Side-chain changes in a nanobody against a bacterial nucleotidyltransferase domain

Our target was a bacterial polymerase beta nucleotidyltransferase domain-containing protein, with this sequence: MSEFLSTLPEEFQKDIYSAIEILKNAGCKEIFIFGSLVTGTYREDSDIDIAIKGCLPENYFALLGKLMTTLSRPVDLINLDREDPFSQYLEKEGDLYRVS

The binder was a nanobody of 125 residues, which started out as: QVQLQESGGGLVQAGGSLRLSCAASGRTFSINAMGWYRQAPGKEREFVATIERNGRTYYADSVKGRFTISRDNAKNTVYLQMNSLKPEDTAVYYCAAMDGYEPRPGIYRYRYLYWGQGTQVTVSS

Co-folded model of the target and the binder:
Amino acid sequence: MSEFLSTLPEEFQKDIYSAIEILKNAGCKEIFIFGSLVTGTYREDSDIDIAIKGCLPENYFALLGKLMTTLSRPVDLINLDREDPFSQYLEKEGDLYRVS
Amino acid sequence: QVQLQESGGGLVQAGGSLRLSCAASGRTFSINAMGWYRQAPGKEREFVATIERNGRTYYADSVKGRFTISRDNAKNTVYLQMNSLKPEDTAVYYCAAMDGYEPRPGIYRYRYLYWGQGTQVTVSS
Repeated sequence: MSEFLSTLPEEFQKDIYSAIEILKNAGCKEIFIFGSLVTGTYREDSDIDIAIKGCLPENYFALLGKLMTTLSRPVDLINLDREDPFSQYLEKEGDLYRVS
Repeated sequence: QVQLQESGGGLVQAGGSLRLSCAASGRTFSINAMGWYRQAPGKEREFVATIERNGRTYYADSVKGRFTISRDNAKNTVYLQMNSLKPEDTAVYYCAAMDGYEPRPGIYRYRYLYWGQGTQVTVSS
């Protein structure tokens, strides 16, 4: 268990570990969380913001669907390999926390 | 809020064809992809096909070459043409609409899925 993850409420921890298992089984190389969970500004109903690297792009919608049907809350799934302005912002200035 | 209306399910013999339709209504301006997932009894819901607003398509390996997804952007409607159907294709087919935004032309980000109520497809041998 990551020291940082253990500071989060149990429901968030369960969802994050489920997401890690799903994404690793699909072959994703790097998995990050970001947003309110990392900055400490989360609320009880916050989404889980996840960023990934090293996943086959063709698997994105399969992963999104599996996450959305498995986790207890909405998820925002960002593929950092797309290199768009938001992904570049996250890598440069965002608070990405690597969880796998 | 987005609402999805599926149609076109039914019973068909193996080797046959069926065409599913799904129309999205409501706050659809940020729906940048639509697609289909399916769920057989006792199994997890699995991805079938998605089409993005720009026309890019994605298919599960199990349906490639047999299924074709298309869309009518003016009607916010997606279609799934299913050919060469097999008993293994028997499932409830759920329409999905992917809400998100377009940070650059042709680059889409997705934050939530809206689900339809599903339509039954039964393929008899």

The site took in a helical stretch of the target from Tyr60 to Thr69, a strand carrying Asp76 and Ile78, and a patch from Arg82 to Phe86. The nanobody met it with its framework and two loops, CDR2 and CDR3. Numbering runs sequentially along each chain and follows no antibody scheme.

All the structures and outcomes here were computed rather than measured, so real binding may differ. Each candidate was built on the best design so far, which I'll call the baseline.

The first candidate carried P103L, at a CDR3 proline with no steady contact with the target. It was predicted to match the baseline. The leucine reached the target's Phe86, but that hydrophobic contact brought no evident benefit, and the proline stayed.

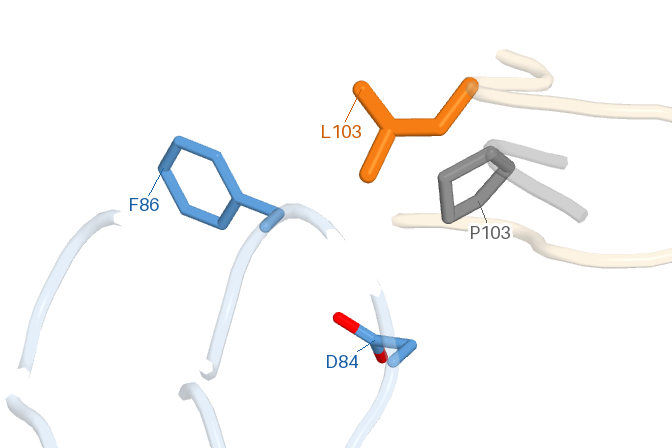
P103L is shown near target Asp84 and Phe86, with the old side chain in gray, the new one in orange and the target's residues in blue. In every panel, a dashed line is a polar contact in that particular model; the discussion ignores those that don't recur across predictions.

Next came Y58E, in CDR2, where the tyrosine had rested against the target's Phe61. Modelled binding deteriorated sharply. The model could not place this binder with confidence, so there were no new contacts to inspect. Presumably a charged carboxylate was a poor substitute for a ring beside phenylalanine.

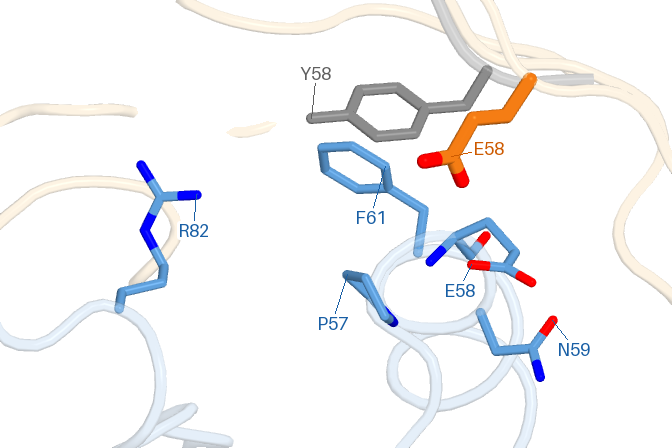
Y58E is shown with target Glu58, Asn59, Phe61 and Arg82.

We then had two CDR3 changes together, M98L and R104S. The methionine had touched the target's Phe61, while the arginine had only grazed its Pro85. Our model estimated that the pair boosted binding, and this became the baseline. Leu98 contacted target Leu64 as well as Phe61, Ser104 brushed target Pro85 and Phe86, and the binder's Pro103 settled against Phe86. Leucine may have fitted the helix better, or the small serine may have let the loop draw closer; this candidate could not separate the two.

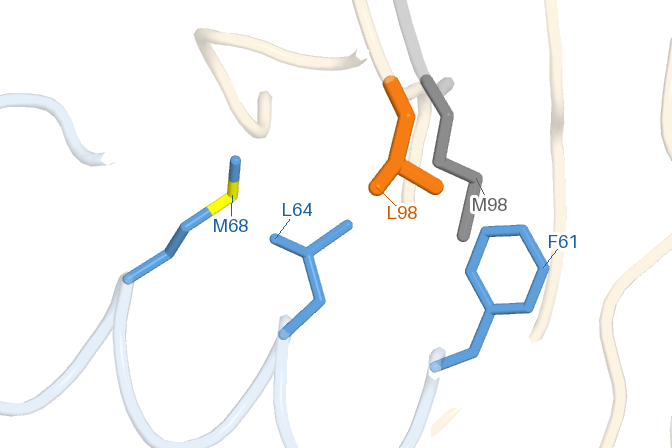
M98L is shown with target Phe61, Leu64 and Met68.

Another CDR3 pair followed, I107Y and Y110V. Ile107 had lain against the target's Asp84, and Tyr110 against its Tyr60, Phe61 and Leu64. The computed verdict was that the pair strongly destabilized binding. No reliable pose emerged. Taking a large ring out of a hydrophobic cluster was a plausible cause, though either change could have been responsible.

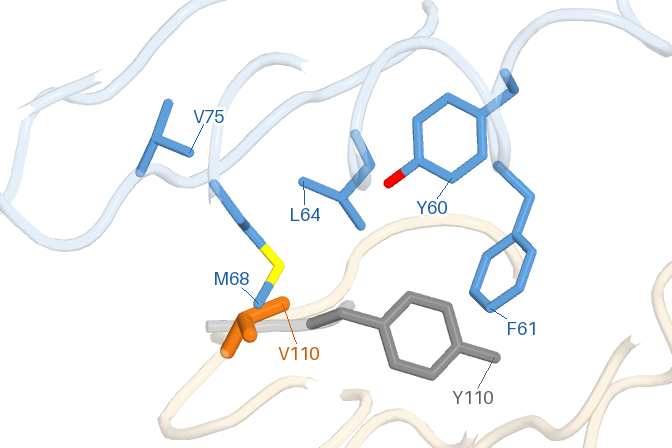
Y110V is shown with target Tyr60, Phe61, Leu64, Met68 and Val75.

Back in CDR2, E52F replaced a glutamate that had leaned on the target's Phe61. Here the prediction was very unfavorable, and the binder's placement was uncertain. You might expect one ring to welcome another, but Phe61 was already surrounded by binder side chains, and perhaps there was no room.

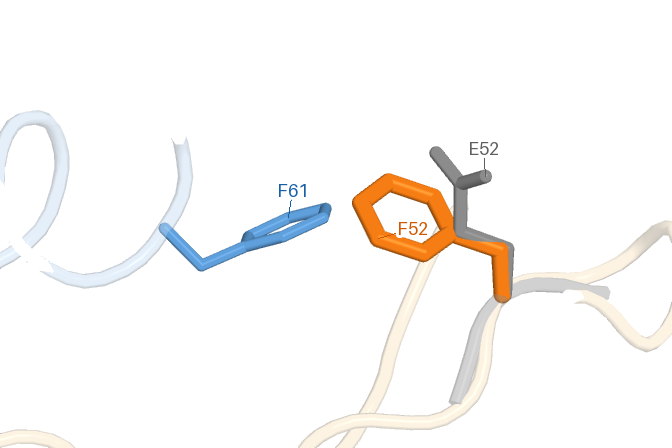
E52F is shown beside target Phe61, with the variant laid onto the earlier design's pose.

Then came Y110V alone, at the tyrosine that met target Tyr60, Phe61 and Leu64. Compared with the baseline, this binder showed a large loss of predicted affinity, again without a trustworthy pose. So this change was enough to account for the earlier pair's result, probably because valine was too short to span those residues.

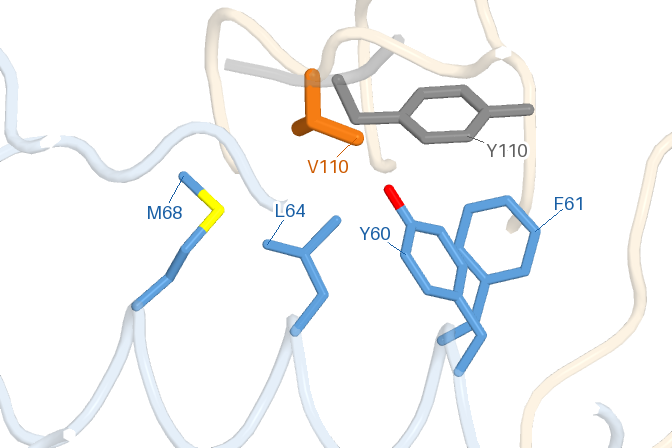
Y110V is shown with target Tyr60, Phe61, Leu64 and Met68.

The next candidate combined L98M with I107Y. Leu98 had touched the target's Phe61 and Leu64, and Ile107 its Asp84. In the model, this binder roughly equalled the baseline, which was retained. Met98 gave up Leu64, while Tyr107 lay against target Arg82 and Asp84. Elsewhere, the binder's Ser104 closed on target Pro85, and its Arg111 formed a salt bridge with target Asp76. The gains and losses may have cancelled, or each may have mattered little.

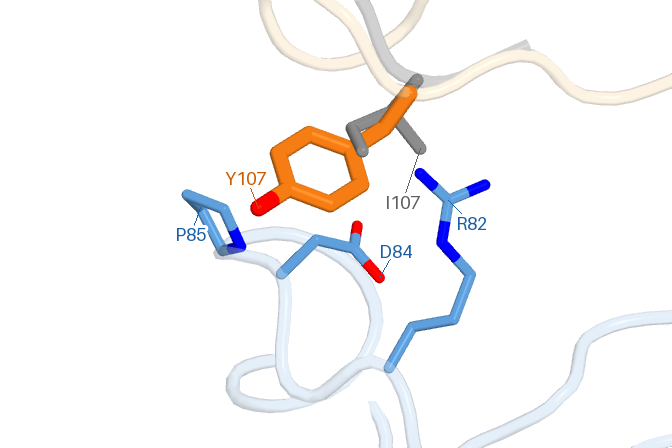
I107Y is shown with target Arg82, Asp84 and Pro85.

I107Y was then made by itself, at the isoleucine beside target Asp84. Predicted binding remained comparable, and the change was not kept. The tyrosine again added contact with target Arg82, to no apparent effect. Since the outcome was similar with either residue at binder position 98, R104S may have contributed more to the earlier gain, though it was never tested alone.

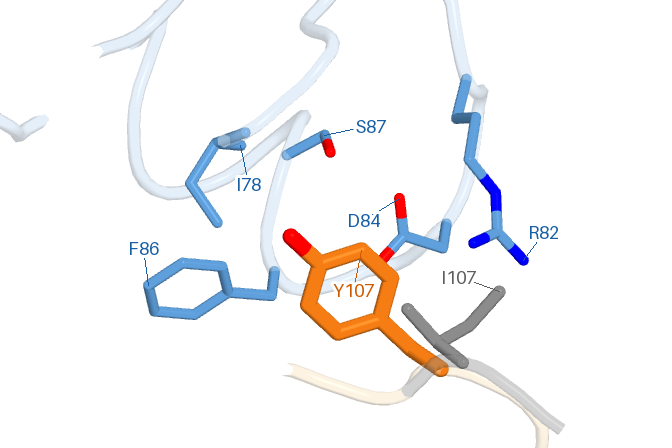
I107Y is shown with target Ile78, Arg82, Asp84, Phe86 and Ser87.

Further along CDR3 came R109F. In the baseline, this arginine made a salt bridge with the target's Asp76 and lay across its Ile78 and Phe86. Our model estimated that the change diminished binding. Phenylalanine kept the hydrophobic contacts but lost the salt bridge, and it likely suffered from having no polar group to offer in exchange.

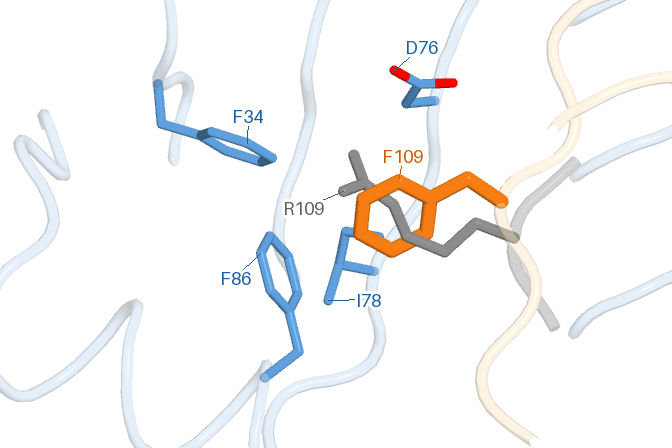
R109F is shown with target Phe34, Asp76, Ile78 and Phe86.

R109Y replaced the same arginine, with its links to target Asp76, Ile78 and Phe86. This change was computed to stabilize binding, and it was carried into the baseline. Tyrosine also gave up the salt bridge and kept the hydrophobic contacts, but it added a hydrogen bond to target Asp84. Around it, the binder's Tyr101 came to rest on target Asp76 and Phe86, and its Ser104 on target Pro85. Tyrosine differs from phenylalanine only by a hydroxyl, so that group probably made the difference, perhaps by helping to seat the loop.

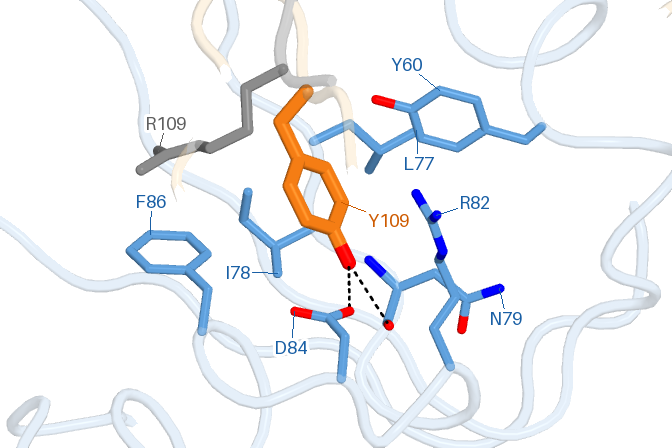
R109Y is shown with target residues including Ile78, Arg82, Asp84 and Phe86.

On that baseline came Y58R with Y108E. Tyr58 had touched the target's Phe61, and Tyr108, in CDR3, had made a backbone hydrogen bond to its Arg82. The predicted verdict was strongly unfavorable. The binder shifted: its Arg58 lay against target Glu58 and Asn59, hydrogen bonding to the former's backbone, and its Glu108 bonded backbone to backbone with target Asn79. The binder's Tyr101 lost its hold on target Asp76 and Phe86. The new polar contacts apparently could not repay those losses.

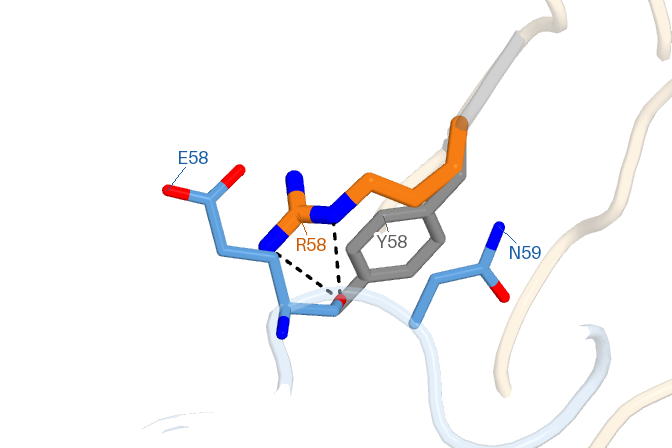
Y58R is shown with target Glu58 and Asn59, with the old binder laid onto the new pose.

P103L then came round again, now at a proline that rested on the target's Phe86. Against the baseline, the candidate showed a large drop in expected affinity. Leucine still touched Phe86, but the binder's Tyr101 no longer lay snugly against target Asp76 and Phe86, nor its Ser104 against Pro85. Proline's rigid ring may have supported a loop shape that the starting design had not yet adopted. Notice that the same change had been neutral in that earlier setting.

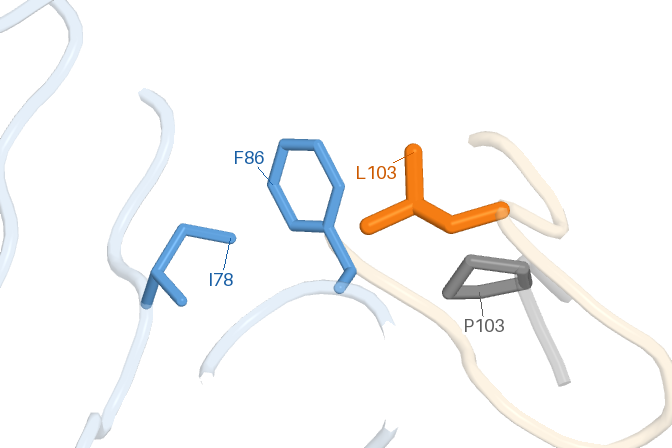
P103L is shown with target Ile78 and Phe86.

I107Y was also repeated, with the isoleucine now touching both Arg82 and Asp84 of the target. This binder was predicted to do about as well as the baseline. Tyrosine met the same partners, so its extra bulk seemed to add nothing, and isoleucine remained.

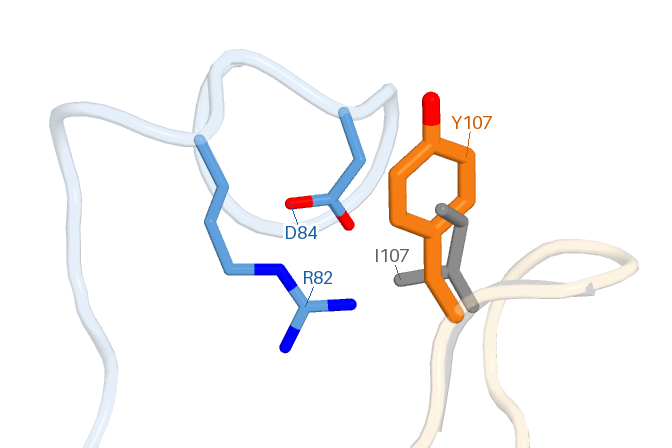
I107Y is shown with target Arg82 and Asp84.

Next were Y109R and L113Q, both in CDR3. Tyr109 had contacted the target's Ile78, Asp84 and Phe86, and Leu113 its Met68. Computed binding deteriorated. Arg109 recovered the salt bridge with target Asp76 but lacked the bond to Asp84, and the close packing of binder Tyr101 and Ser104 was lost. Gln113 still touched Met68, as the binder's Leu98 now did too. Undoing the earlier gain could explain this, although a polar glutamine beside methionine may have contributed.

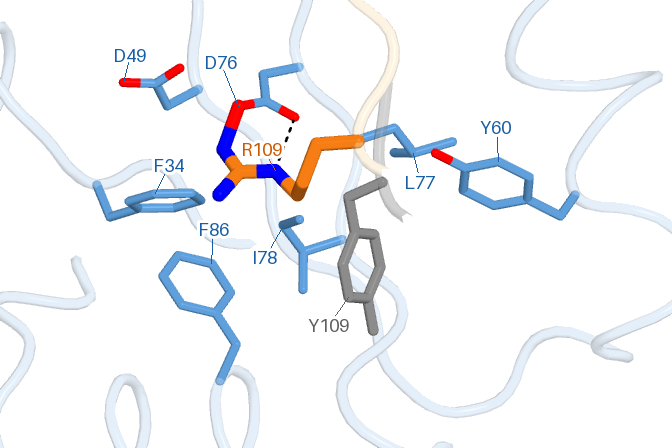
Y109R is shown with target residues including Asp76, Ile78 and Phe86.

Another candidate paired I107N with Y109K. The isoleucine had met target Arg82 and Asp84, and the tyrosine target Ile78, Asp84 and Phe86. The model estimated that binding was greatly diminished. Neither new side chain held a steady contact, the binder moved, and its Tyr101 came away from target Asp76 and Phe86. Binder Ala33 reached target Phe61, and binder Glu52 formed a salt bridge with target Arg82. Together, the polar replacements probably left too little hydrophobic surface to anchor the loop.

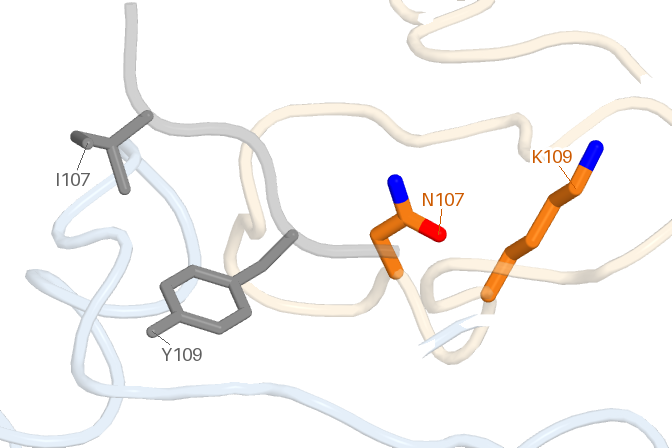
Y109K and I107N are shown with the old binder laid onto the new pose, and no target residue near enough to draw.

Y110V was then made on this baseline, where the tyrosine still sat against target Tyr60, Phe61 and Leu64. The modelled effect was strongly destabilizing. Valine merely skimmed target Tyr60, Asp76 and Ile78, and the binder's Tyr101 again lost its partners. New contacts from binder Ala33, Glu52 and Ile107 did not compensate, suggesting that the large ring both filled the site and supported its neighbors.

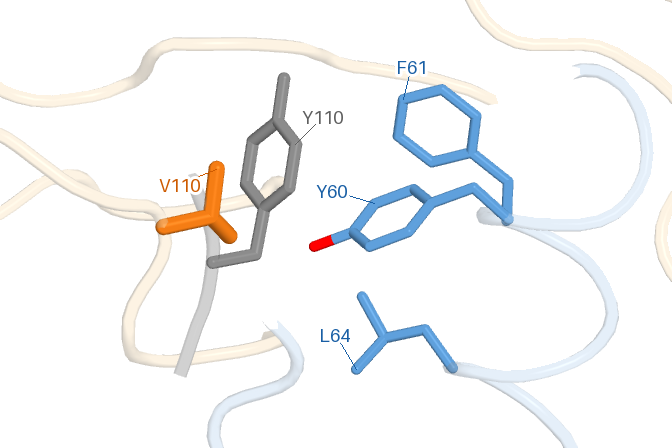
Y110V is shown with target Tyr60, Phe61 and Leu64.

Y58R was made alone as well, replacing the ring beside target Phe61. The predicted verdict on binding was very unfavorable. The arginine turned to target Glu58 and Asn59, making a salt bridge with the glutamate and a hydrogen bond to its backbone. The binder's Tyr37 and Ala96 moved against Phe61, while its Glu52 left that residue and its Tyr101 lost a hydrogen bond to target Asp76. With both charges having fared badly at this position, the missing ring was the likeliest common cause.

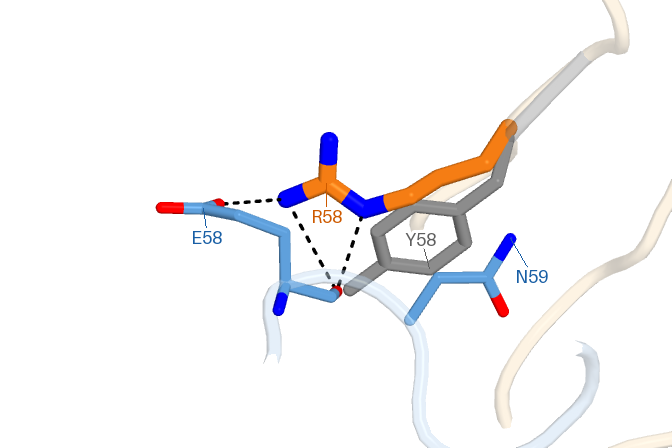
Y58R is shown near target Glu58 and Asn59, with the old binder laid onto the new pose.

The best design overall therefore carried M98L, R104S and R109Y. It was predicted to bind far better than the start, with a confidently modelled interface, and its sequence was: QVQLQESGGGLVQAGGSLRLSCAASGRTFSINAMGWYRQAPGKEREFVATIERNGRTYYADSVKGRFTISRDNAKNTVYLQMNSLKPEDTAVYYCAALDGYEPSPGIYYYRYLYWGQGTQVTVSS

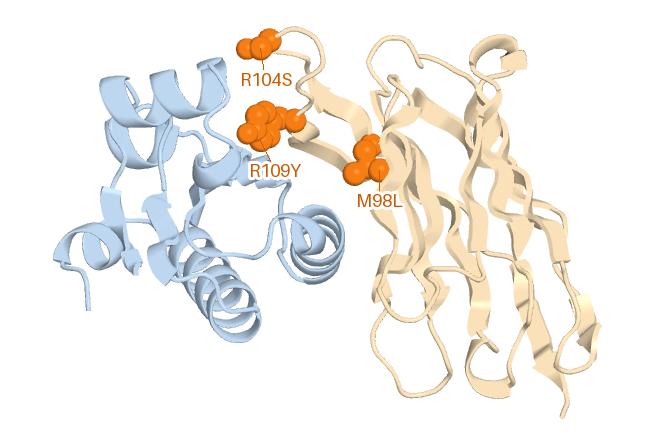
The whole final complex is shown with the target in pale blue, the binder in pale orange and the side chains that differ from the start as orange spheres.

So what did this target want? The predictions favored enclosing its Phe61, with aromatic rings at binder positions 58 and 110, and leucine or perhaps equally methionine at 98. The binder's Tyr37, Phe47 and Trp115 lined the same helix, and its Glu44 paired with target Lys66, though these were never varied. Around the target's Ile78, Asp84 and Phe86, the predictions favored tyrosine at binder position 109, offering both a ring and a hydrogen bond, in a loop with Tyr101, a rigid Pro103 and a small Ser104. Position 107 accepted isoleucine or tyrosine.

The predictions went against a charge at binder position 58, a bulky ring at 52, a short side chain at 110, a ring without its hydroxyl at 109, and replacing Pro103 once the loop was seated. Here they favored keeping aromatic packing intact, even when a new salt bridge was on offer.